# Nanobody design against a Methanomicrobia DUF4258 protein

A tryptophan on a helix is the landmark of this site on a DUF4258 domain-containing protein from Methanomicrobia. The site also offers isoleucines, asparagines and lysines. The binder is a 112-residue nanobody (VHH). All structures and changes in binding described here are predictions, and none has been measured.

Target sequence: MSNKIKVIITRHAVERLFERRPTWYRKISGEIVANIIVNVIRSGKCLERKKRRGDDEEVSMRFSTSKYTICCTKVNDDTLIVTTIMNTKGMTEEYKMAIKLYSIESPYRGVTFIVSNPAKEIERWMREWAQRDMEKQAVLER

Starting nanobody: EVQLVESGGGLVQAGGSLRLSCVASGITVSTSLLAWYRQPPGNERDWVATIYGDVTEYADSVKGRFTVSRDNAKNTLYLQMNSLEPEDTATYYCWDFDDEIWGQGTLVTVSS

In silico complex, binder last:
Amino acid sequence: MSNKIKVIITRHAVERLFERRPTWYRKISGEIVANIIVNVIRSGKCLERKKRRGDDEEVSMRFSTSKYTICCTKVNDDTLIVTTIMNTKGMTEEYKMAIKLYSIESPYRGVTFIVSNPAKEIERWMREWAQRDMEKQAVLER
Amino acid sequence: EVQLVESGGGLVQAGGSLRLSCVASGITVSTSLLAWYRQPPGNERDWVATIYGDVTEYADSVKGRFTVSRDNAKNTLYLQMNSLEPEDTATYYCWDFDDEIWGQGTLVTVSS
Repeated sequence: MSNKIKVIITRHAVERLFERRPTWYRKISGEIVANIIVNVIRSGKCLERKKRRGDDEEVSMRFSTSKYTICCTKVNDDTLIVTTIMNTKGMTEEYKMAIKLYSIESPYRGVTFIVSNPAKEIERWMREWAQRDMEKQAVLER
Repeated sequence: EVQLVESGGGLVQAGGSLRLSCVASGITVSTSLLAWYRQPPGNERDWVATIYGDVTEYADSVKGRFTVSRDNAKNTLYLQMNSLEPEDTATYYCWDFDDEIWGQGTLVTVSS
């Protein structure tokens, strides 16, 4: 395993974080968002699933701390894509049992992470999400 | 039940230093998203600093003078304030983002 891992954060993952935490908007930076994600990958309990897709093997991983669960796709030995973020408290009992029975400690505990997304890109996604949320609330209040 | 208790405030002359403490219970400081805010007399609460994992961030007005740290064994967040100015006079609060809990605050008064 490489000593350095590239992490690619998706717009969807950022949107999921703020859907559950709308009061955080304007109170945290994109750098803090990236650090939340990286720390869950570094220290969370890990469930891995491998699926064959044509000639390729797709590896998905979930990392859970007490607060956050992060879903990733392993693109290669050096790169993870963060596909979504969820609250661990809201996970199903089936998932919680799977963690208890089958999880491992994170394989990335000793790894240096490089987040490919600039903090300004993450912050742009946060602003765009907040604007859509405000427009959605205005329509519902009509 | 989550509780945050600030202490260490007091009266200090301009140019002086203080260290504030925020003792937490019901959460683990090392894995929590926490912040310091301050409320000057007659004003709204202003953001001072945020800490999560290895990342700390500071408001421009306190950069270079204030430092956030923690002691995981004591489950305590600290704010080291150096080169204090009269405009730093405020009640200082710690804040837990996930639980949306404020402490009761500790008053810092900086005299000229």

Numbering runs sequentially along each chain, without an antibody scheme. Each mutant is made from the best design so far, called the template, and compared with it. All edited residues belong to the nanobody.

At the start, CDR2 lies along the target helix bearing Glu31, Ile32, Asn35, Ile36 and Asn39. CDR1 and CDR3 both reach the target's Trp24 and Lys67.

## 1. Leu33Pro, Tyr52Arg, Glu57Arg

With Leu33Pro in CDR1 and Tyr52Arg and Glu57Arg in CDR2, the mutant is far inferior by the score. It has no reliable placement on the target. In the template, Leu33 touches the target's Trp24, Tyr52 covers Asn35, Ile36 and Asn39, and Glu57 hydrogen-bonds to Ser29. Proline may distort its strand, and two arginines may suit this partly hydrophobic surface poorly.

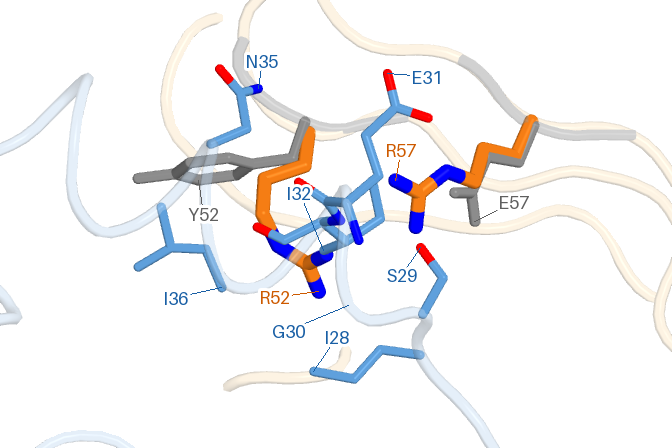
Tyr52Arg and Glu57Arg, overlaid on the template's pose near target Ser29, Glu31 and Asn35, with old side chains gray, new ones orange and target residues blue. The close-ups each come from a single predicted structure, whose polar contacts are dashed; the text goes by what most predictions agree on, which may be fewer bonds.

## 2. Tyr52Ala, Val55Leu, Glu57Gln

The CDR2 edits Tyr52Ala, Val55Leu and Glu57Gln also give a far inferior score. The model cannot place this mutant with confidence. Alanine removes the ring lying on the target helix, and leucine adds bulk where Val55 meets the target's Glu31, Ile32 and Asn35. Glutamine removes a negative charge near Glu31, but any benefit is hidden.

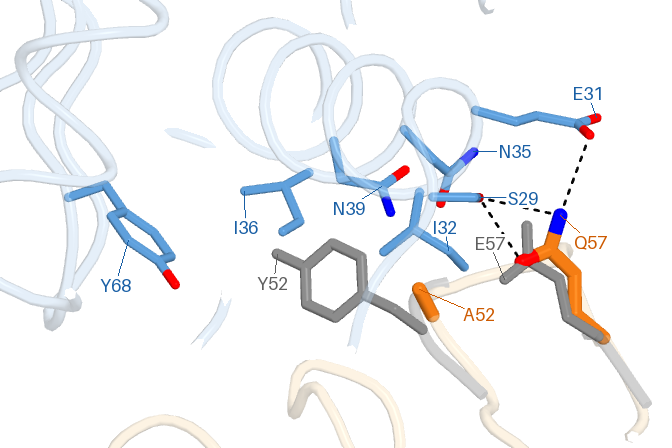
Tyr52Ala and Glu57Gln beside target Ser29, Ile32, Asn35 and Asn39.

## 3. Asp54Glu, Phe97Tyr

Asp54Glu and Phe97Tyr together are inferior by the score. Position 54, in CDR2, only grazes the target with either acid. In CDR3, Tyr97 keeps phenylalanine's backbone hydrogen bond to the target's Trp24 and its fit against Trp24, Lys27 and Ile28. The added hydroxyl gains no partner, but the contacts do not explain the decline.

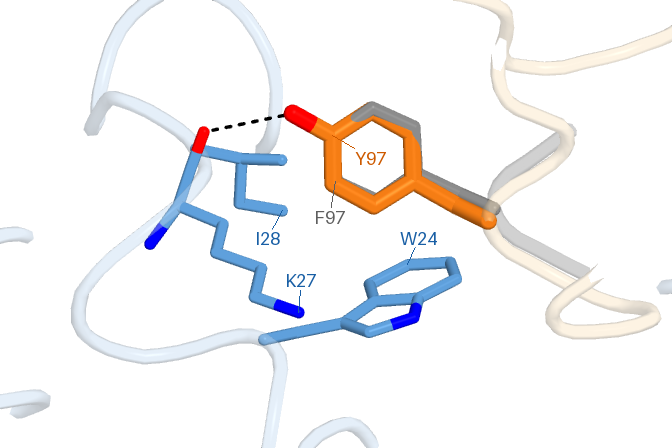
Phe97Tyr among target Trp24, Lys27 and Ile28.

## 4. Tyr52Trp, Glu57Asp, Phe97Leu

The mutant carrying Tyr52Trp, Glu57Asp and Phe97Leu is far inferior by the score. Its position on the target is uncertain. Tryptophan may be too bulky for the target helix, aspartate may fall short of Ser29, and leucine offers Trp24 no aromatic face. Any of these could contribute.

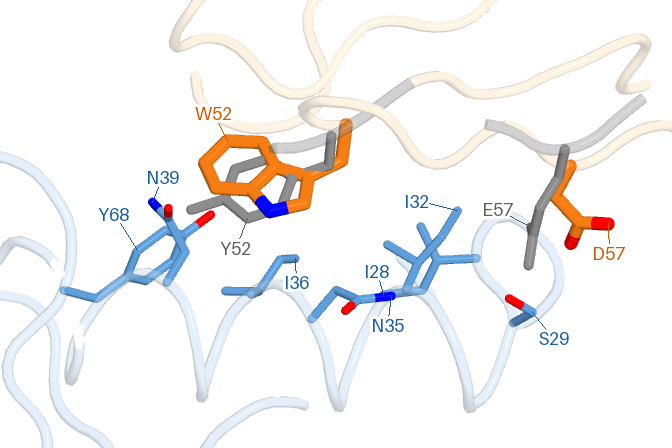
Tyr52Trp and Glu57Asp near target Ser29, Ile32, Ile36 and Asn39.

## 5. Thr31Asp, Val55Thr, Asp98Glu

Combining Thr31Asp, Val55Thr and Asp98Glu makes a mutant superior by the score, and it becomes the template. In CDR1, Thr31 has no steady contact, whereas Asp31 hydrogen-bonds to the target's Ser66. Thr55 keeps valine's branched shape against the target's Ile32 and adds a hydrogen bond to Asn35. In CDR3, the longer Glu98 trades a salt bridge with the target's Lys67 for one with Arg21, retaining the hydrogen bond to Tyr68. The extra polar contacts plausibly help, though no single edit can be credited.

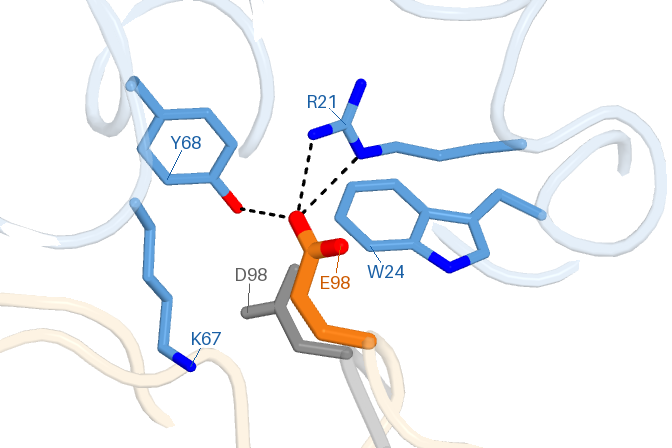
Asp98Glu with target Arg21, Trp24, Lys67 and Tyr68.

## 6. Gly53Leu, Glu98Asp

Gly53Leu, paired with the reversion Glu98Asp, is superior by the score, and both edits are carried forward. In CDR2, Leu53 rests against the target's Asn39, which glycine hardly reaches. Asp98 gives up the salt bridge with the target's Arg21 and returns to Lys67, still bonded to Tyr68.

Neighbouring contacts adjust too. Framework Trp47 meets the target's Lys27, Thr50 hydrogen-bonds to that lysine's backbone, and Tyr52 gains contact with Ile32. Tyr52 and Thr55 lose some packing against the target's asparagines, and Phe97 loses its backbone bond to Trp24. The gain may come from this resettling as well as the added leucine.

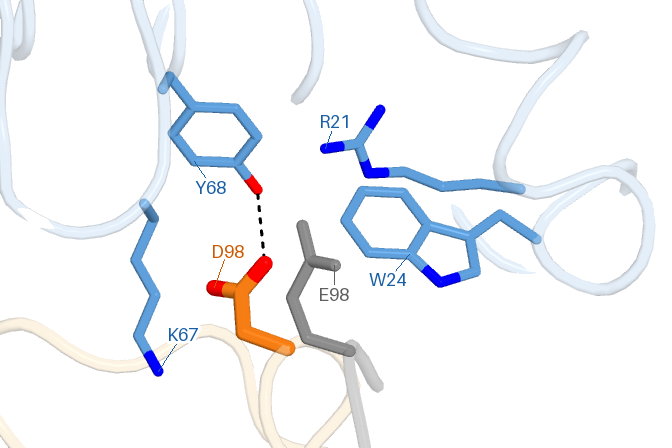
Glu98Asp with target Arg21, Trp24, Lys67 and Tyr68.

## 7. Leu53Ile, Phe97Trp, Asp98Thr

Leu53Ile, Phe97Trp and Asp98Thr leave the mutant far inferior by the score. Ile53 and Trp97 touch the same target residues as their predecessors. Thr98 keeps the bond to the target's Tyr68 but loses Lys67, and it has no charge to complement that lysine. Thr50 and Thr55 also lose hydrogen bonds, and Tyr52 leaves the target's Ile32. Removing the acid is one plausible cause.

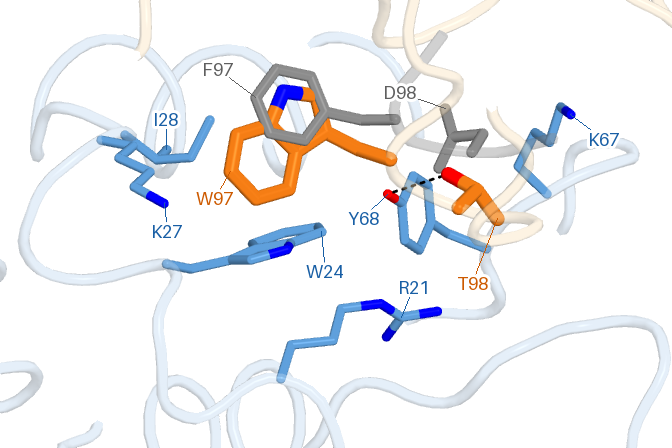
Phe97Trp and Asp98Thr near target Trp24, Lys27, Lys67 and Tyr68.

## 8. Tyr52Met, Phe97Leu

For Tyr52Met with Phe97Leu, the score is far inferior. No dependable binding mode emerges. The template's Tyr52 spans the target's Ile32, Asn35 and Ile36 and hydrogen-bonds to Asn39, while Phe97 sits against Trp24. Both replacements are hydrophobic, which suggests that ring shape matters at one or both positions.

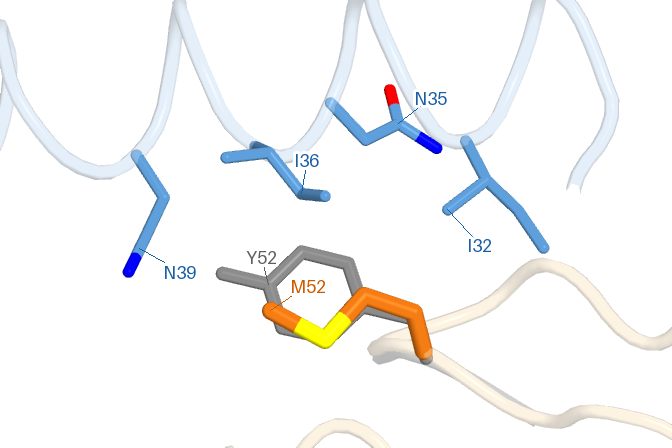
Tyr52Met overlaid on the template's pose, beside target Ile32, Asn35, Ile36 and Asn39.

## 9. Tyr52Leu, Glu57Asn

A mutant with Tyr52Leu and Glu57Asn is far inferior to the template by the score. Leu52 retains only Ile36 of tyrosine's target partners, and Asn57 bonds to the target's Asn35 in place of Ser29. The nanobody shifts, and Trp47 and Thr50 lose their hold on the target's Lys27. New contacts, including one from Tyr37 to that lysine's backbone, apparently do not compensate.

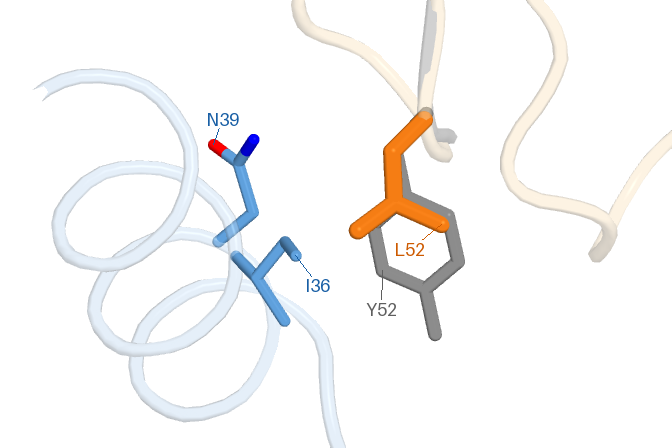
Tyr52Leu near target Ile36 and Asn39, with the template overlaid on the new pose.

## 10. Tyr52Lys, Asp98Gly

Tyr52Lys and Asp98Gly yield a far inferior mutant by the score. The prediction settles on no trustworthy arrangement. Lysine puts a flexible, charged chain where a ring covers the target's Ile32 and Ile36, and glycine removes the side chain serving Lys67 and Tyr68. Both ends of the interface are probably disturbed.

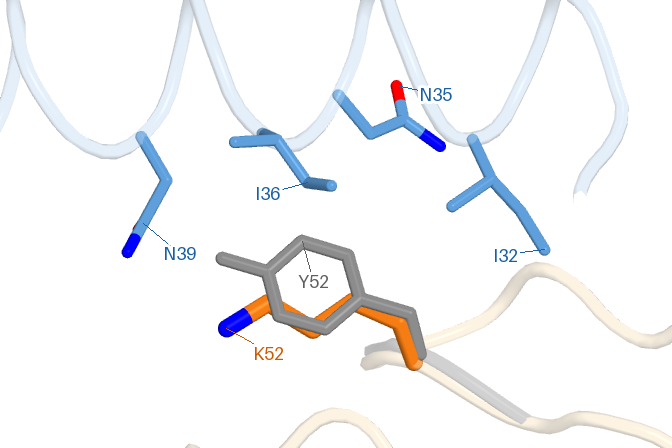
Tyr52Lys overlaid on the template's pose, facing target Ile32, Asn35, Ile36 and Asn39.

## 11. Thr50Tyr, Asp98Phe

Introducing Thr50Tyr in CDR2 and Asp98Phe in CDR3 is far inferior by the score. The mutant cannot be positioned reliably. The small Thr50 fits between the target's Ile32 and the Lys27 backbone, where tyrosine may lack room. Phenylalanine can neither hydrogen-bond to the target's Tyr68 nor offset the charge of Lys67.

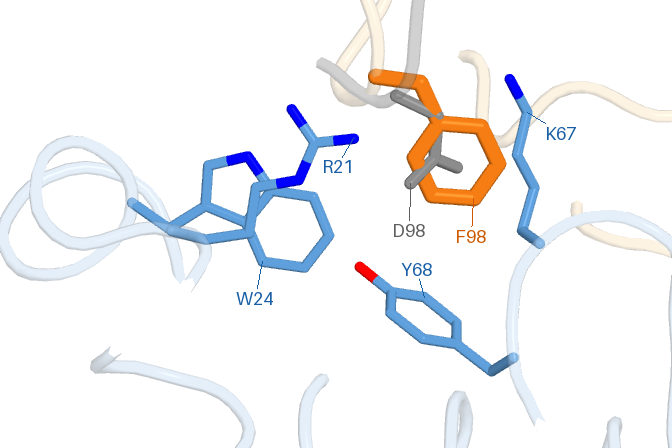
Asp98Phe near target Arg21, Trp24, Lys67 and Tyr68.

## 12. Tyr52Phe, Glu57Leu, Phe97Trp

With Tyr52Phe, Glu57Leu and Phe97Trp, the mutant is about level by the score, so the template stays. The nanobody shifts, and Phe52, lacking the hydroxyl, lies against the target's Ile36, Asn39, Val40 and Tyr68. Leu57 gives up the bond to the target's Ser29 but sheds the repulsion with Glu31 and covers Ile32 and Asn35. Trp97 keeps phenylalanine's partners and bonds through its backbone to the target's Trp24. These contacts seem to balance the loss of the Trp47 and Thr50 contacts with Lys27. Tryptophan at 97 is tolerated here, so it may not be what hurts mutant 7.

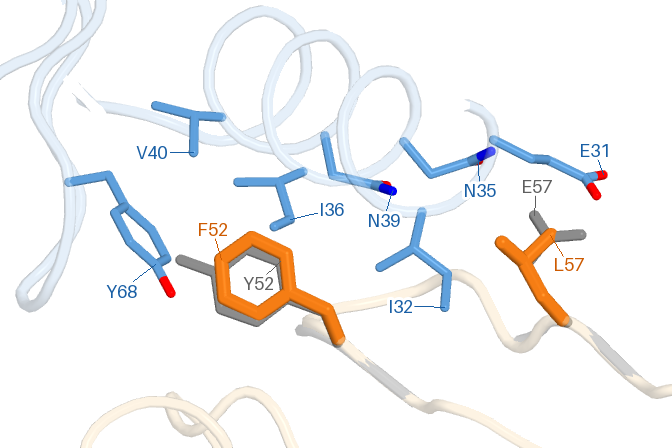
Tyr52Phe and Glu57Leu near target Ile32, Ile36, Val40 and Tyr68, with the template overlaid on the new pose.

## 13. Tyr52Met, Glu57Ser

The pair Tyr52Met and Glu57Ser is far inferior by the score. Met52 reaches the target's Ile36 and Tyr68 and bonds to Asn39 through a backbone group, but leaves Ile32 and Asn35. Ser57 touches the target's Ile32 and loses Ser29. Trp47 and Thr50 again let go of Lys27, this time perhaps with too little new packing to make up for it.

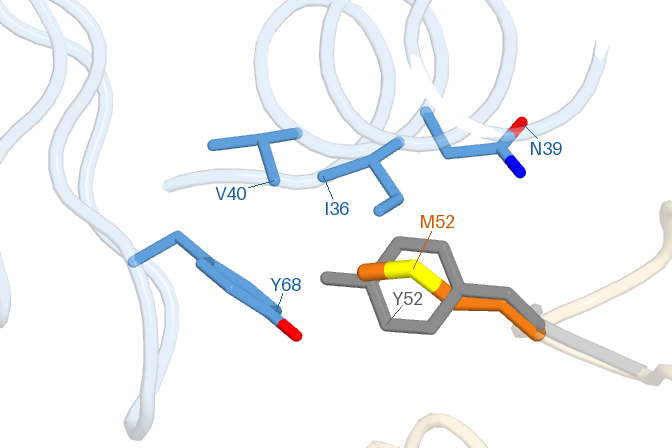
Tyr52Met near target Ile36, Asn39, Val40 and Tyr68, with the template overlaid on the new pose.

## 14. Leu33Val, Tyr52Val

Leu33Val with Tyr52Val proves far inferior by the score. No convincing complex is predicted. Both edits shorten a side chain, so valine may reach neither the target's Trp24 and Ile28 from position 33 nor across the helix from position 52.

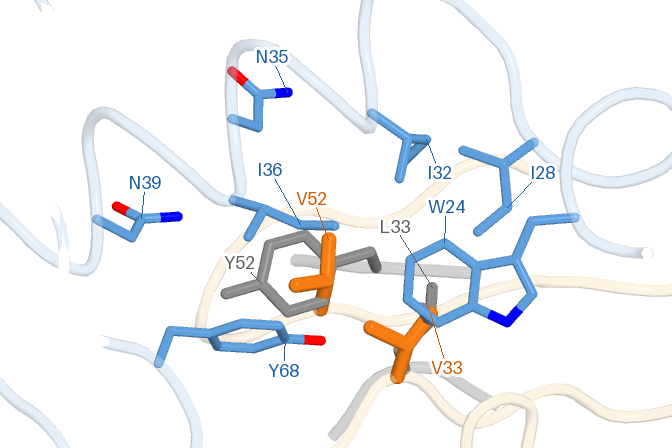
Leu33Val and Tyr52Val near target Trp24, Ile28, Ile32 and Ile36.

## 15. Tyr52Ser, Thr55Val

Tyr52Ser and the reversion Thr55Val are together inferior by the score. Ser52 touches the target's Ile32 and hydrogen-bonds to Asn35 but loses Ile36 and Asn39. Val55 stays against the target helix without threonine's bonds to Glu31 and Asn35. Trp47 and Thr50 lose Lys27, while Asp54 gains a salt bridge with the target's Arg42. The new polar contacts may explain why the drop is milder than for other mutants without a ring at 52.

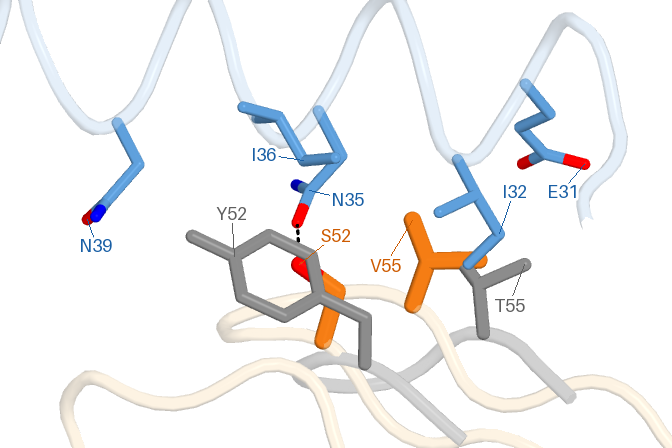
Tyr52Ser and Thr55Val beside target Glu31, Ile32, Asn35 and Asn39.

## The resulting design

The best design overall is mutant 6, which carries Thr31Asp, Gly53Leu and Val55Thr relative to the start. It is far superior to the start by the score, and its predicted interface is confident.

Final nanobody: EVQLVESGGGLVQAGGSLRLSCVASGITVSDSLLAWYRQPPGNERDWVATIYLDTTEYADSVKGRFTVSRDNAKNTLYLQMNSLEPEDTATYYCWDFDDEIWGQGTLVTVSS

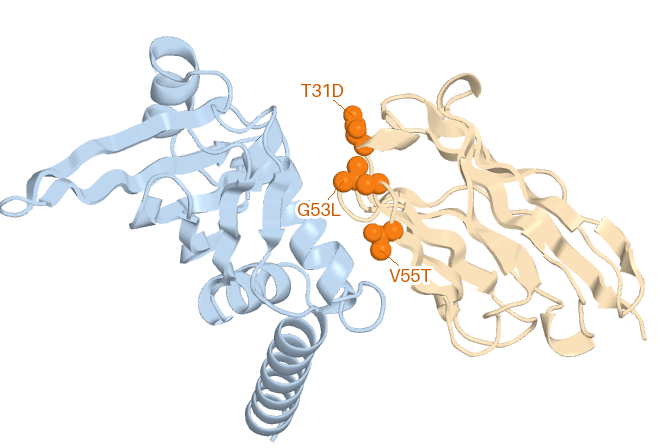
The final complex, with the target pale blue, the nanobody pale orange and side chains that differ from the start as orange spheres.

## What the predictions favor

Every mutant combines edits, so these preferences are inferences. Along the target helix, the predictions favor tyrosine at nanobody position 52, covering Ile32 to Asn39. Only phenylalanine, alongside two other edits, keeps pace. Mutants with small, aliphatic, basic or tryptophan side chains there all fall behind. Leu53 adds cover for the target's Asn39, and Thr55 combines a compact shape with hydrogen bonds to Glu31 and Asn35. Glu57 bonds to the target's Ser29, though leucine is tolerated in a shifted pose.

Around the target's Trp24, Lys27 and Ile28, the favored nanobody residues are Leu33, Trp47, a small Thr50 and an aromatic at 97, preferably phenylalanine. Near the target's Lys67 and Tyr68, the predictions favor an acid at 98, with the neighbouring Asp99 forming a salt bridge to the lysine. Asp31 is retained but has no steady final contact.

The edits to avoid, on this evidence, are those that strip the ring from 52 or 97, remove the charge at 98, add bulk at 50 or shorten the side chain at 33.